Nanobody variants against a CCL2-like lectin from Boletus

The target is a CCL2-like lectin domain-containing protein from Boletus, with this sequence: MAYNGPNPGNYYIINSVLSPTGDQLATNYIGNNVPLVVSTALQFMTQRWKVTGEPNAPQAIAPLVDLHREAGPAGNFAEALLAAGFTWGMTPSGDGYTIADPNSANVWAINIAAEGQQVVLVPQGVGKTQLQVWKFVPA

The starting nanobody, numbered sequentially rather than by an antibody scheme, is: QVQLVESGGGLVQPGGSLRLSCAASRSISDFNLMGWYRQAPGKERESVASHLRDGNTVYADSVKGRFTISRDNAKNTVYLQMNSLKPEDTAVYYCTTIDRRTYLTSWGQGTQVTVSS

All structures and binding effects described here are computed, not measured.

How does the starting binder fare with N32W + N56S + Y103F + T105E, spread across its CDR loops?

Prediction: The candidate scores below the start and is set aside. In the starting binder, Asn32 rests on target Ile30, Asn56 grazes target Asp66, and Tyr103 and Thr105 hydrogen-bond to target Gln118 and Glu115, respectively. The candidate has no reliable modelled pose, and no single swap can be blamed.

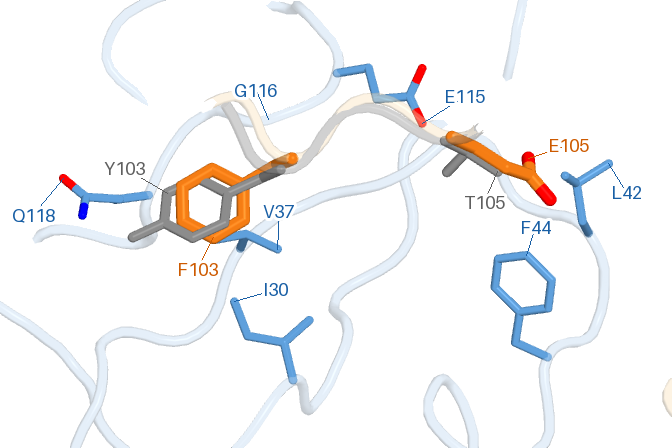
Y103F + T105E, overlaid on the earlier pose near target Ile30, Val37, Glu115 and Gln118, with old side chains gray, new ones orange and target residues blue. Each close-up shows one of several predicted models, with close polar atoms joined by dashes; a bond that most other predictions lack is treated as absent in the text.

What does Y103M do in CDR3?

Prediction: Computed binding goes down, so the start remains the running best. Besides bonding to Gln118, binder Tyr103 lies against target Ile30, Val37 and Gly116. Methionine is hydrophobic but has neither the ring nor the hydroxyl, and the candidate cannot be placed with confidence. Nonpolar bulk alone seems insufficient here.

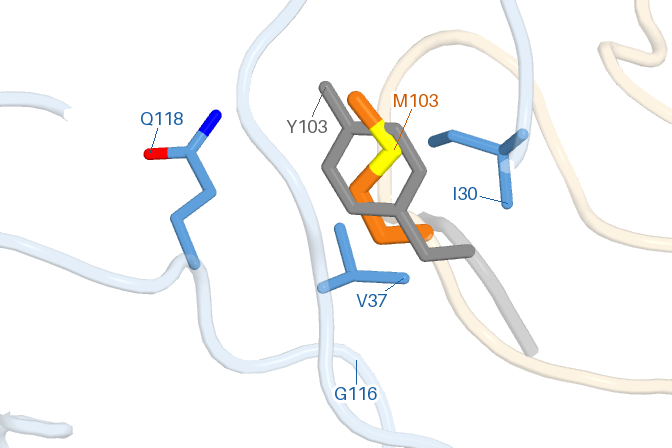
Y103M beside target Ile30, Val37, Gly116 and Gln118.

What about Y103D?

Prediction: This swap is predicted to be harmful and is dropped. The pose becomes uncertain, leaving no new contacts to inspect. Aspartate puts a negative charge where the tyrosine ring meets target Ile30 and Val37, and that partly nonpolar surface may offer little to offset the water a carboxylate must shed.

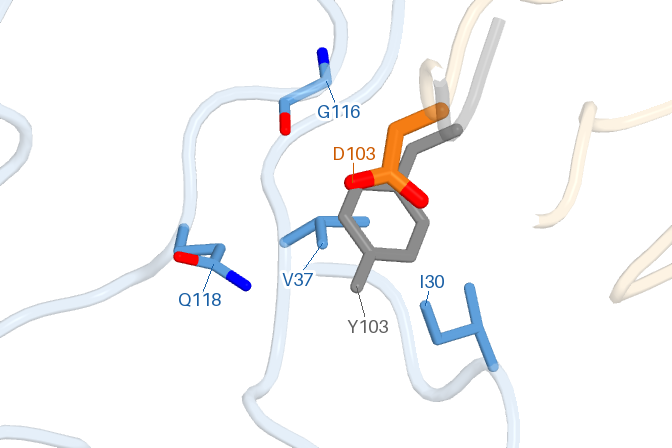
Y103D with target Ile30, Val37, Gly116 and Gln118.

And Y103N?

Prediction: The candidate scores above the start and becomes the running best. Binder Asn103 gives up target Ile30 and Gln118, stays against Val37 and Gly116, and forms a hydrogen bond to the Gly116 backbone. Asparagine is about the size of aspartate but is neutral and can donate hydrogen bonds, which may explain their different results. A well-placed polar group can apparently outweigh a broader contact.

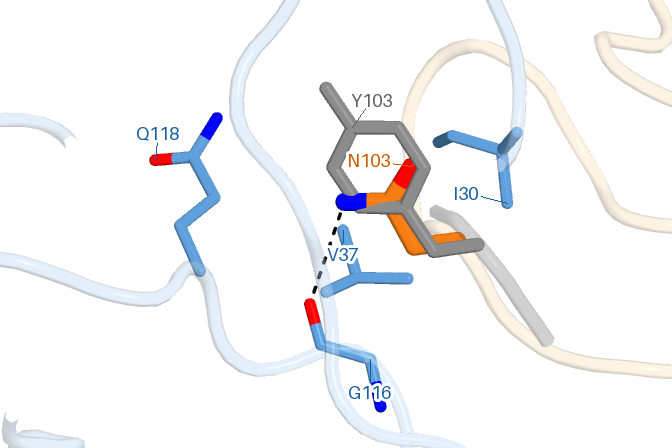
Y103N near target Ile30, Val37, Gly116 and Gln118.

What happens with N56R in CDR2?

Prediction: Predicted binding is reduced, and Asn56 stays. That asparagine only brushes target Tyr29 and Asp66, whereas arginine lies along Tyr29, hydrogen-bonds to it and forms a salt bridge with Asp66. Binder Arg45 also reaches target Leu42. However, binder Ser47 loses target Met45, binder Trp107 loses target Phe44, and binder Asp54 loses its hydrogen bond to target Asn32. The local gains seem to cost too much elsewhere.

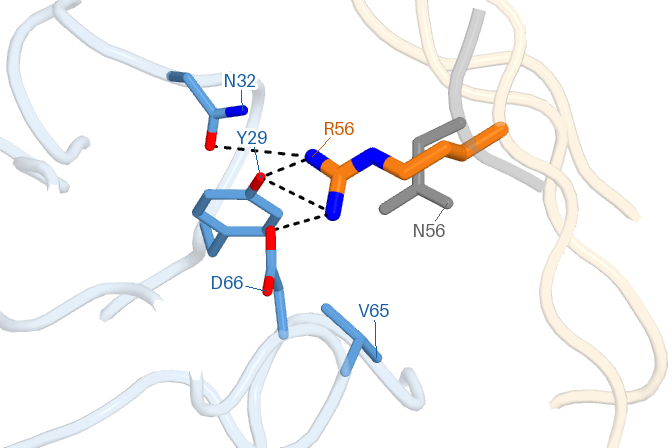
N56R among target Tyr29, Asn32, Val65 and Asp66.

How does N103S compare with the running best?

Prediction: It scores far below, with no dependable pose, and Asn103 is kept. Serine is also neutral and polar, but it is shorter and may be unable to reach the target's Gly116 backbone while touching Val37. The position appears to need the right geometry as well as polarity.

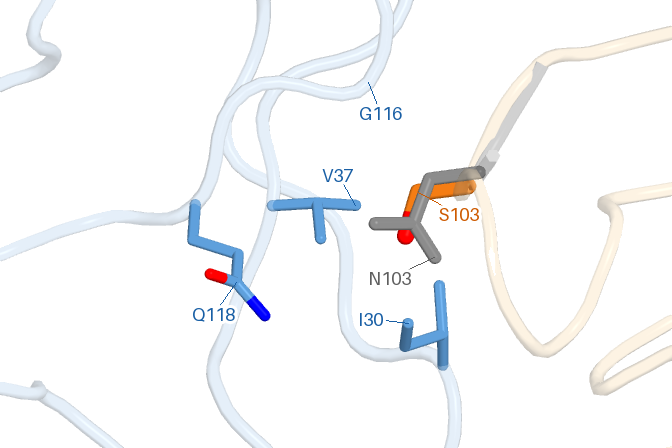
N103S alongside target Ile30, Val37, Gly116 and Gln118.

What comes of N32L + L52Y + Y59N + N103D?

Prediction: Computed binding goes down sharply, and the set is discarded. The swaps replace binder residues that touch target Ile30 (Asn32), Tyr29 (Leu52), Met45 (Tyr59, faintly), and Val37 and Gly116 (Asn103). No trustworthy pose emerges. Aspartate at 103 is a suspect, given its earlier result, but the other swaps may contribute.

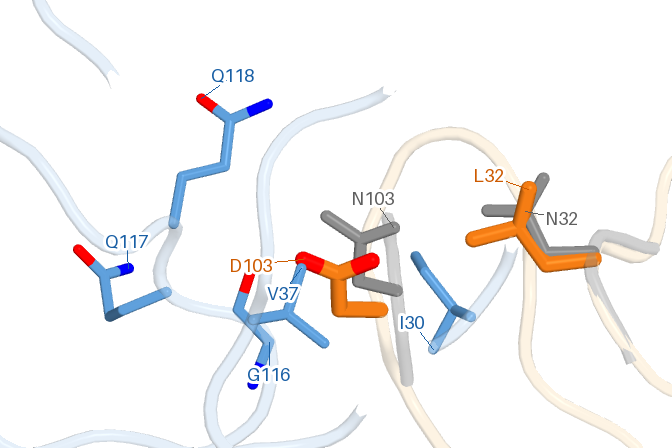
N103D + N32L, overlaid on the earlier pose near target Ile30, Val37, Gly116 and Gln118.

What is the effect of V58D in CDR2?

Prediction: The swap is predicted to destabilize the complex greatly, so Val58 remains. This binder valine sits against target Val65, a simple hydrophobic pairing. With aspartate the binder cannot be positioned reliably, plausibly because a charged group makes a poor partner for that nonpolar side chain.

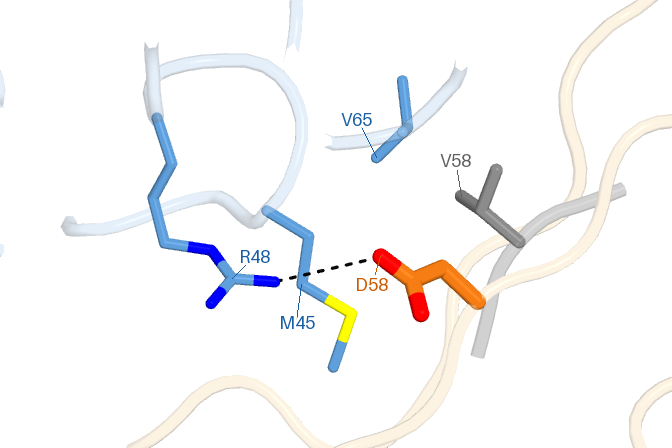
V58D with target Met45, Arg48 and Val65.

What does T105E do by itself in CDR3?

Prediction: Predicted binding is greatly reduced, and the swap is not kept. Binder Thr105 hydrogen-bonds to target Glu115. Glutamate removes the hydroxyl and would bring one negative charge toward another. Repulsion is a likely reason, though the pose is too uncertain to show it.

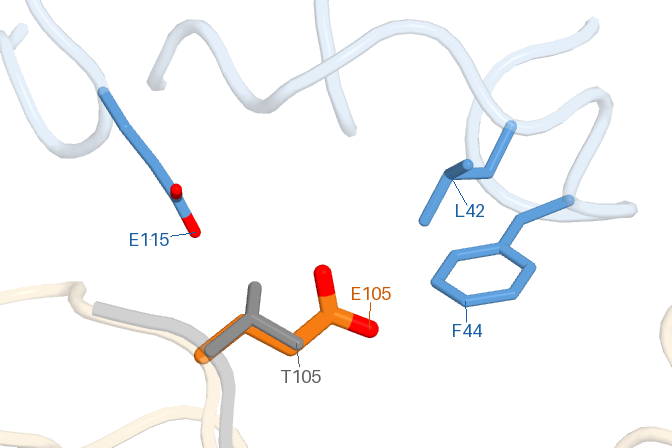
T105E near target Leu42, Phe44 and Glu115.

How does L52F fare in CDR2?

Prediction: Computed binding goes up by a large margin, making this candidate the running best. Binder Leu52 meets only target Tyr29, while phenylalanine spreads across Tyr29, Ile30 and Gly31. The broad, flat ring probably covers this target loop more fully, helped by a glycine that has no side chain to get in the way.

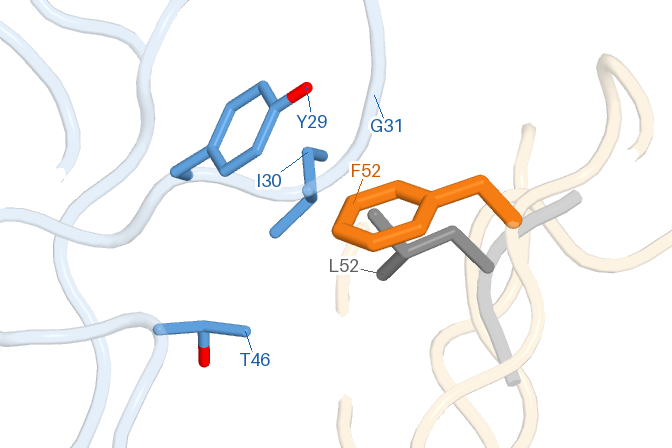
L52F beside target Tyr29, Ile30, Gly31 and Thr46.

What if F52Y is made at the same position?

Prediction: It is predicted to be very harmful, and Phe52 stays. Tyrosine keeps the contacts with target Tyr29, Ile30 and Gly31 and even adds a hydrogen bond to the Tyr29 backbone, so the contacts do not explain the drop. One possibility is that accommodating the hydroxyl costs more than its bond returns.

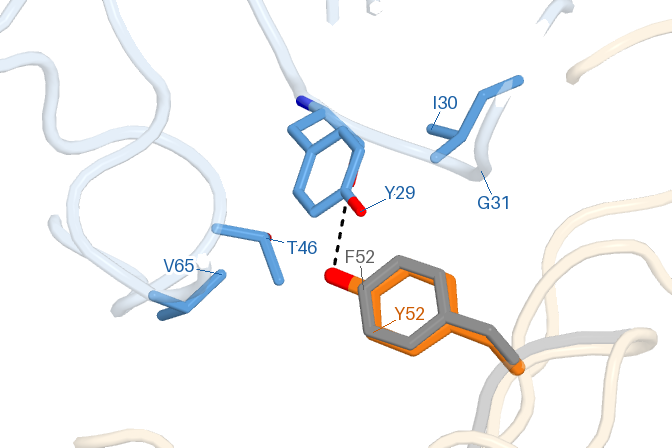
F52Y among target Tyr29, Ile30, Gly31, Thr46 and Val65.

What is the result of N32Y + V58P + Y59T + T96Y, spanning the CDR loops?

Prediction: Predicted binding is improved, and all four swaps pass into the running best. Binder Tyr32 rests on target Ile30 and Val34, where asparagine only skims Ile30. Binder Tyr96 meets target Phe44, where threonine has no lasting contact. Pro58 holds the valine's contacts with target Met45 and Val65, and position 59 remains marginal to Met45.

Elsewhere, binder Tyr37 gains contact with target Leu42 and a hydrogen bond to its backbone, and binder Phe52 reaches target Thr46. Fuller coverage of nonpolar surface is a reasonable explanation, but the credit belongs to the set.

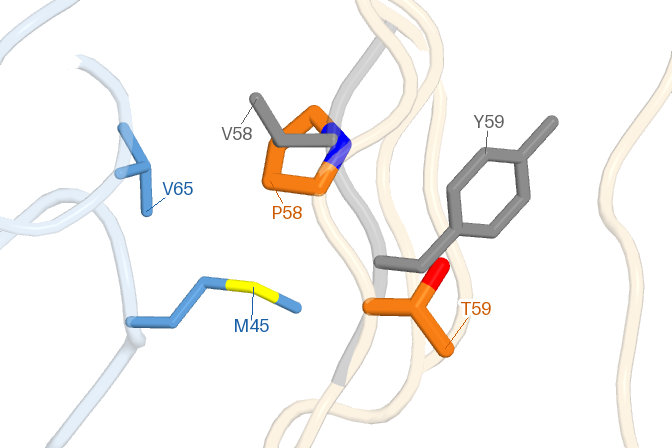
V58P + Y59T with target Met45 and Val65.

How does D54L + N56D + T102I + L104I perform across CDR2 and CDR3?

Prediction: The candidate scores far below the running best and is left behind. Binder position 54 has no stable target contact before or after, position 102 still just grazes target Gly116, and position 104 still leans on target Glu115. The new Asp56, however, lies close to the like charge of target Asp66. Binder Tyr37 also loses its contact and hydrogen bond with target Leu42, which binder Arg45 now touches. Either disturbance could matter, and the swaps' effects cannot be separated here.

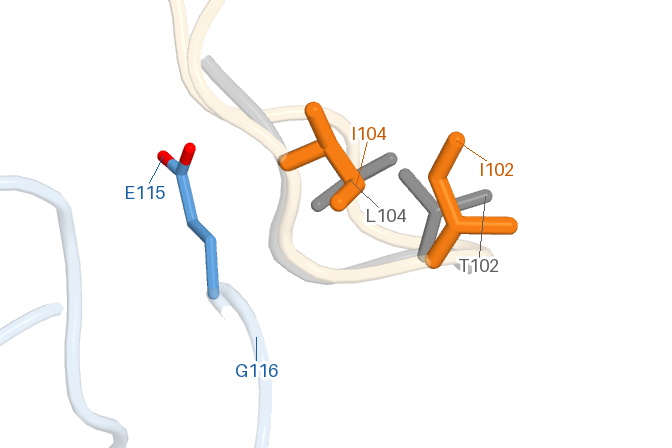
L104I + T102I near target Glu115 and Gly116.

What does L104Y bring to CDR3?

Prediction: Computed binding falls steeply, so Leu104 is retained. Both side chains lie against target Glu115, and the differences appear in the binder's framework: Tyr37 loses its hold on target Leu42, hydrogen bond included, Trp107 leaves target Phe44, and Arg45 meets Leu42. The larger ring may shift how the whole nanobody sits.

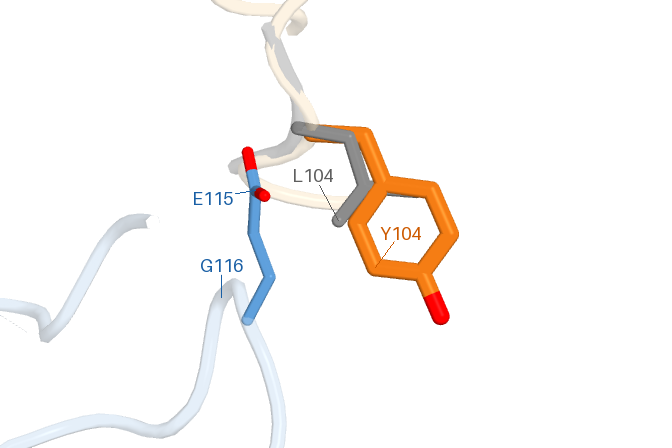
L104Y beside target Glu115 and Gly116.

What happens when D54L is made alone?

Prediction: It is predicted to destabilize the complex strongly, and Asp54 stays. Neither side chain touches the target consistently, and the only contact lost is the hydrogen bond from binder Ser47 to the backbone of target Met45. That hardly explains so large a drop, although aspartate might help shape the CDR2 turn. This swap could account for much of the loss in the earlier set containing it.

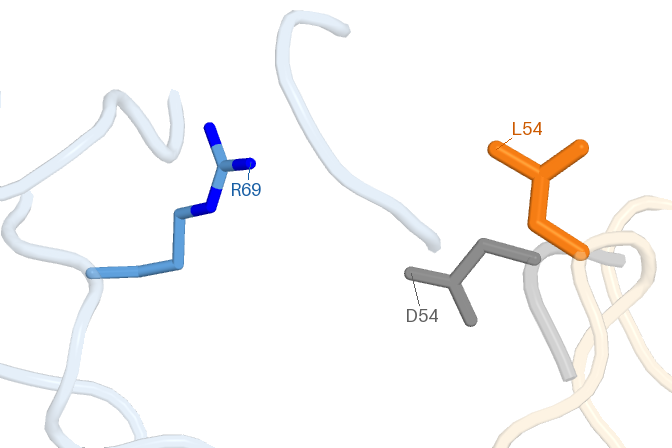
D54L with target Arg69.

What about T59Y, which restores the starting residue?

Prediction: Predicted binding is essentially unchanged, and the running best keeps Thr59. Either binder residue makes only glancing contact with target Met45. This suggests that Y59T contributes little to the gain of the set it arrives with.

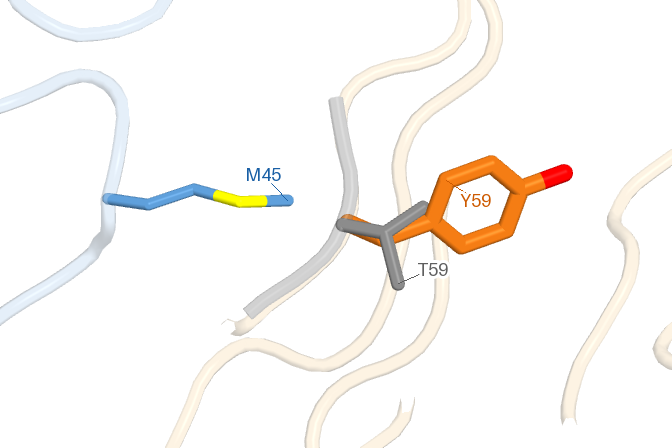
T59Y next to target Met45.

How does Y32R fare in CDR1?

Prediction: The swap is predicted to be very harmful and is not adopted. Binder Arg32 keeps target Ile30 but loses Val34. Binder Tyr37 again loses its contact and hydrogen bond with target Leu42, which binder Arg45 touches instead. A flexible, charged side chain probably covers the Ile30 and Val34 patch less well than the tyrosine ring.

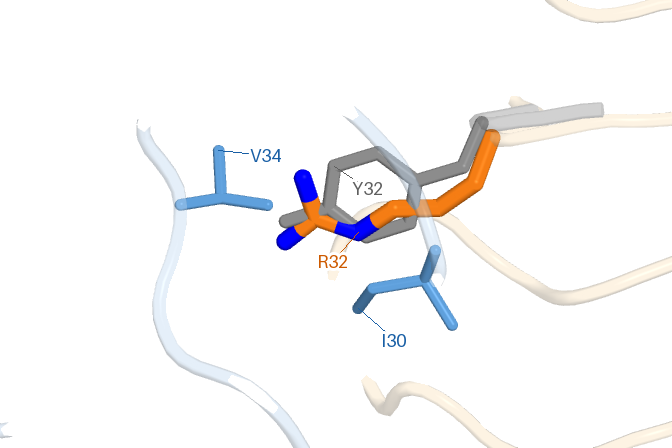
Y32R beside target Ile30 and Val34.

Which design is best overall?

Prediction: The design carrying N32Y + L52F + V58P + Y59T + T96Y + Y103N scores far above the start and has a confidently modelled interface.

Its sequence is: QVQLVESGGGLVQPGGSLRLSCAASRSISDFYLMGWYRQAPGKERESVASHFRDGNTPTADSVKGRFTISRDNAKNTVYLQMNSLKPEDTAVYYCYTIDRRTNLTSWGQGTQVTVSS

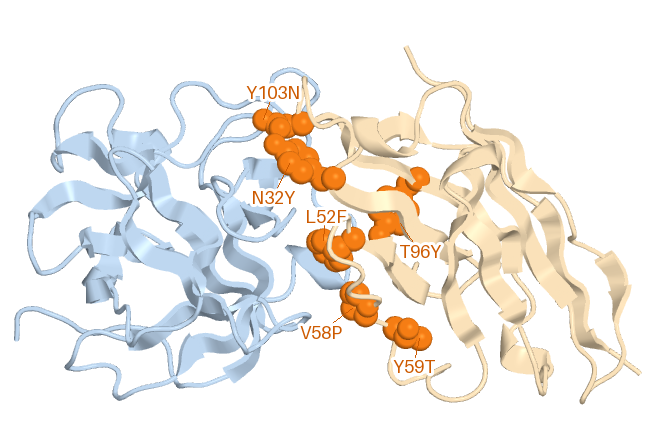
The whole final complex, with the target pale blue, the binder pale orange and side chains that differ from the start as orange spheres.

What does this target want from a binder?

The predictions favor aromatic cover over the target's nonpolar surface. Binder Phe52, a large gain from a single swap, spans target Tyr29, Ile30, Gly31 and Thr46, while binder Tyr32 covers Ile30 and Val34, with Ile98 also meeting Ile30. Binder Tyr37, Tyr96 and Trp107 gather around target Phe44, and Tyr37 and Trp107 also touch Leu42. Target Met45 and Val65 suit a compact nonpolar residue at binder position 58, valine or proline.

They also favor precisely placed neutral polar groups: binder Asn103 bonded to the backbone of target Gly116, Thr105 to Glu115, Tyr37 to the Leu42 backbone and Ser47 to the Met45 backbone. Binder Leu104 and Asp54 are worth keeping, although the latter has no steady target contact, while position 59 accepts threonine or tyrosine.

The predictions disfavor acidic residues at binder positions 58, 103 and 105, arginine at 32 or 56, methionine or serine at 103, tyrosine in place of Phe52 or Leu104, and leucine at 54. An added hydrogen bond or salt bridge does not ensure better computed binding, and several lower-scoring candidates disturb the framework's contacts with target Leu42, Phe44 or Met45.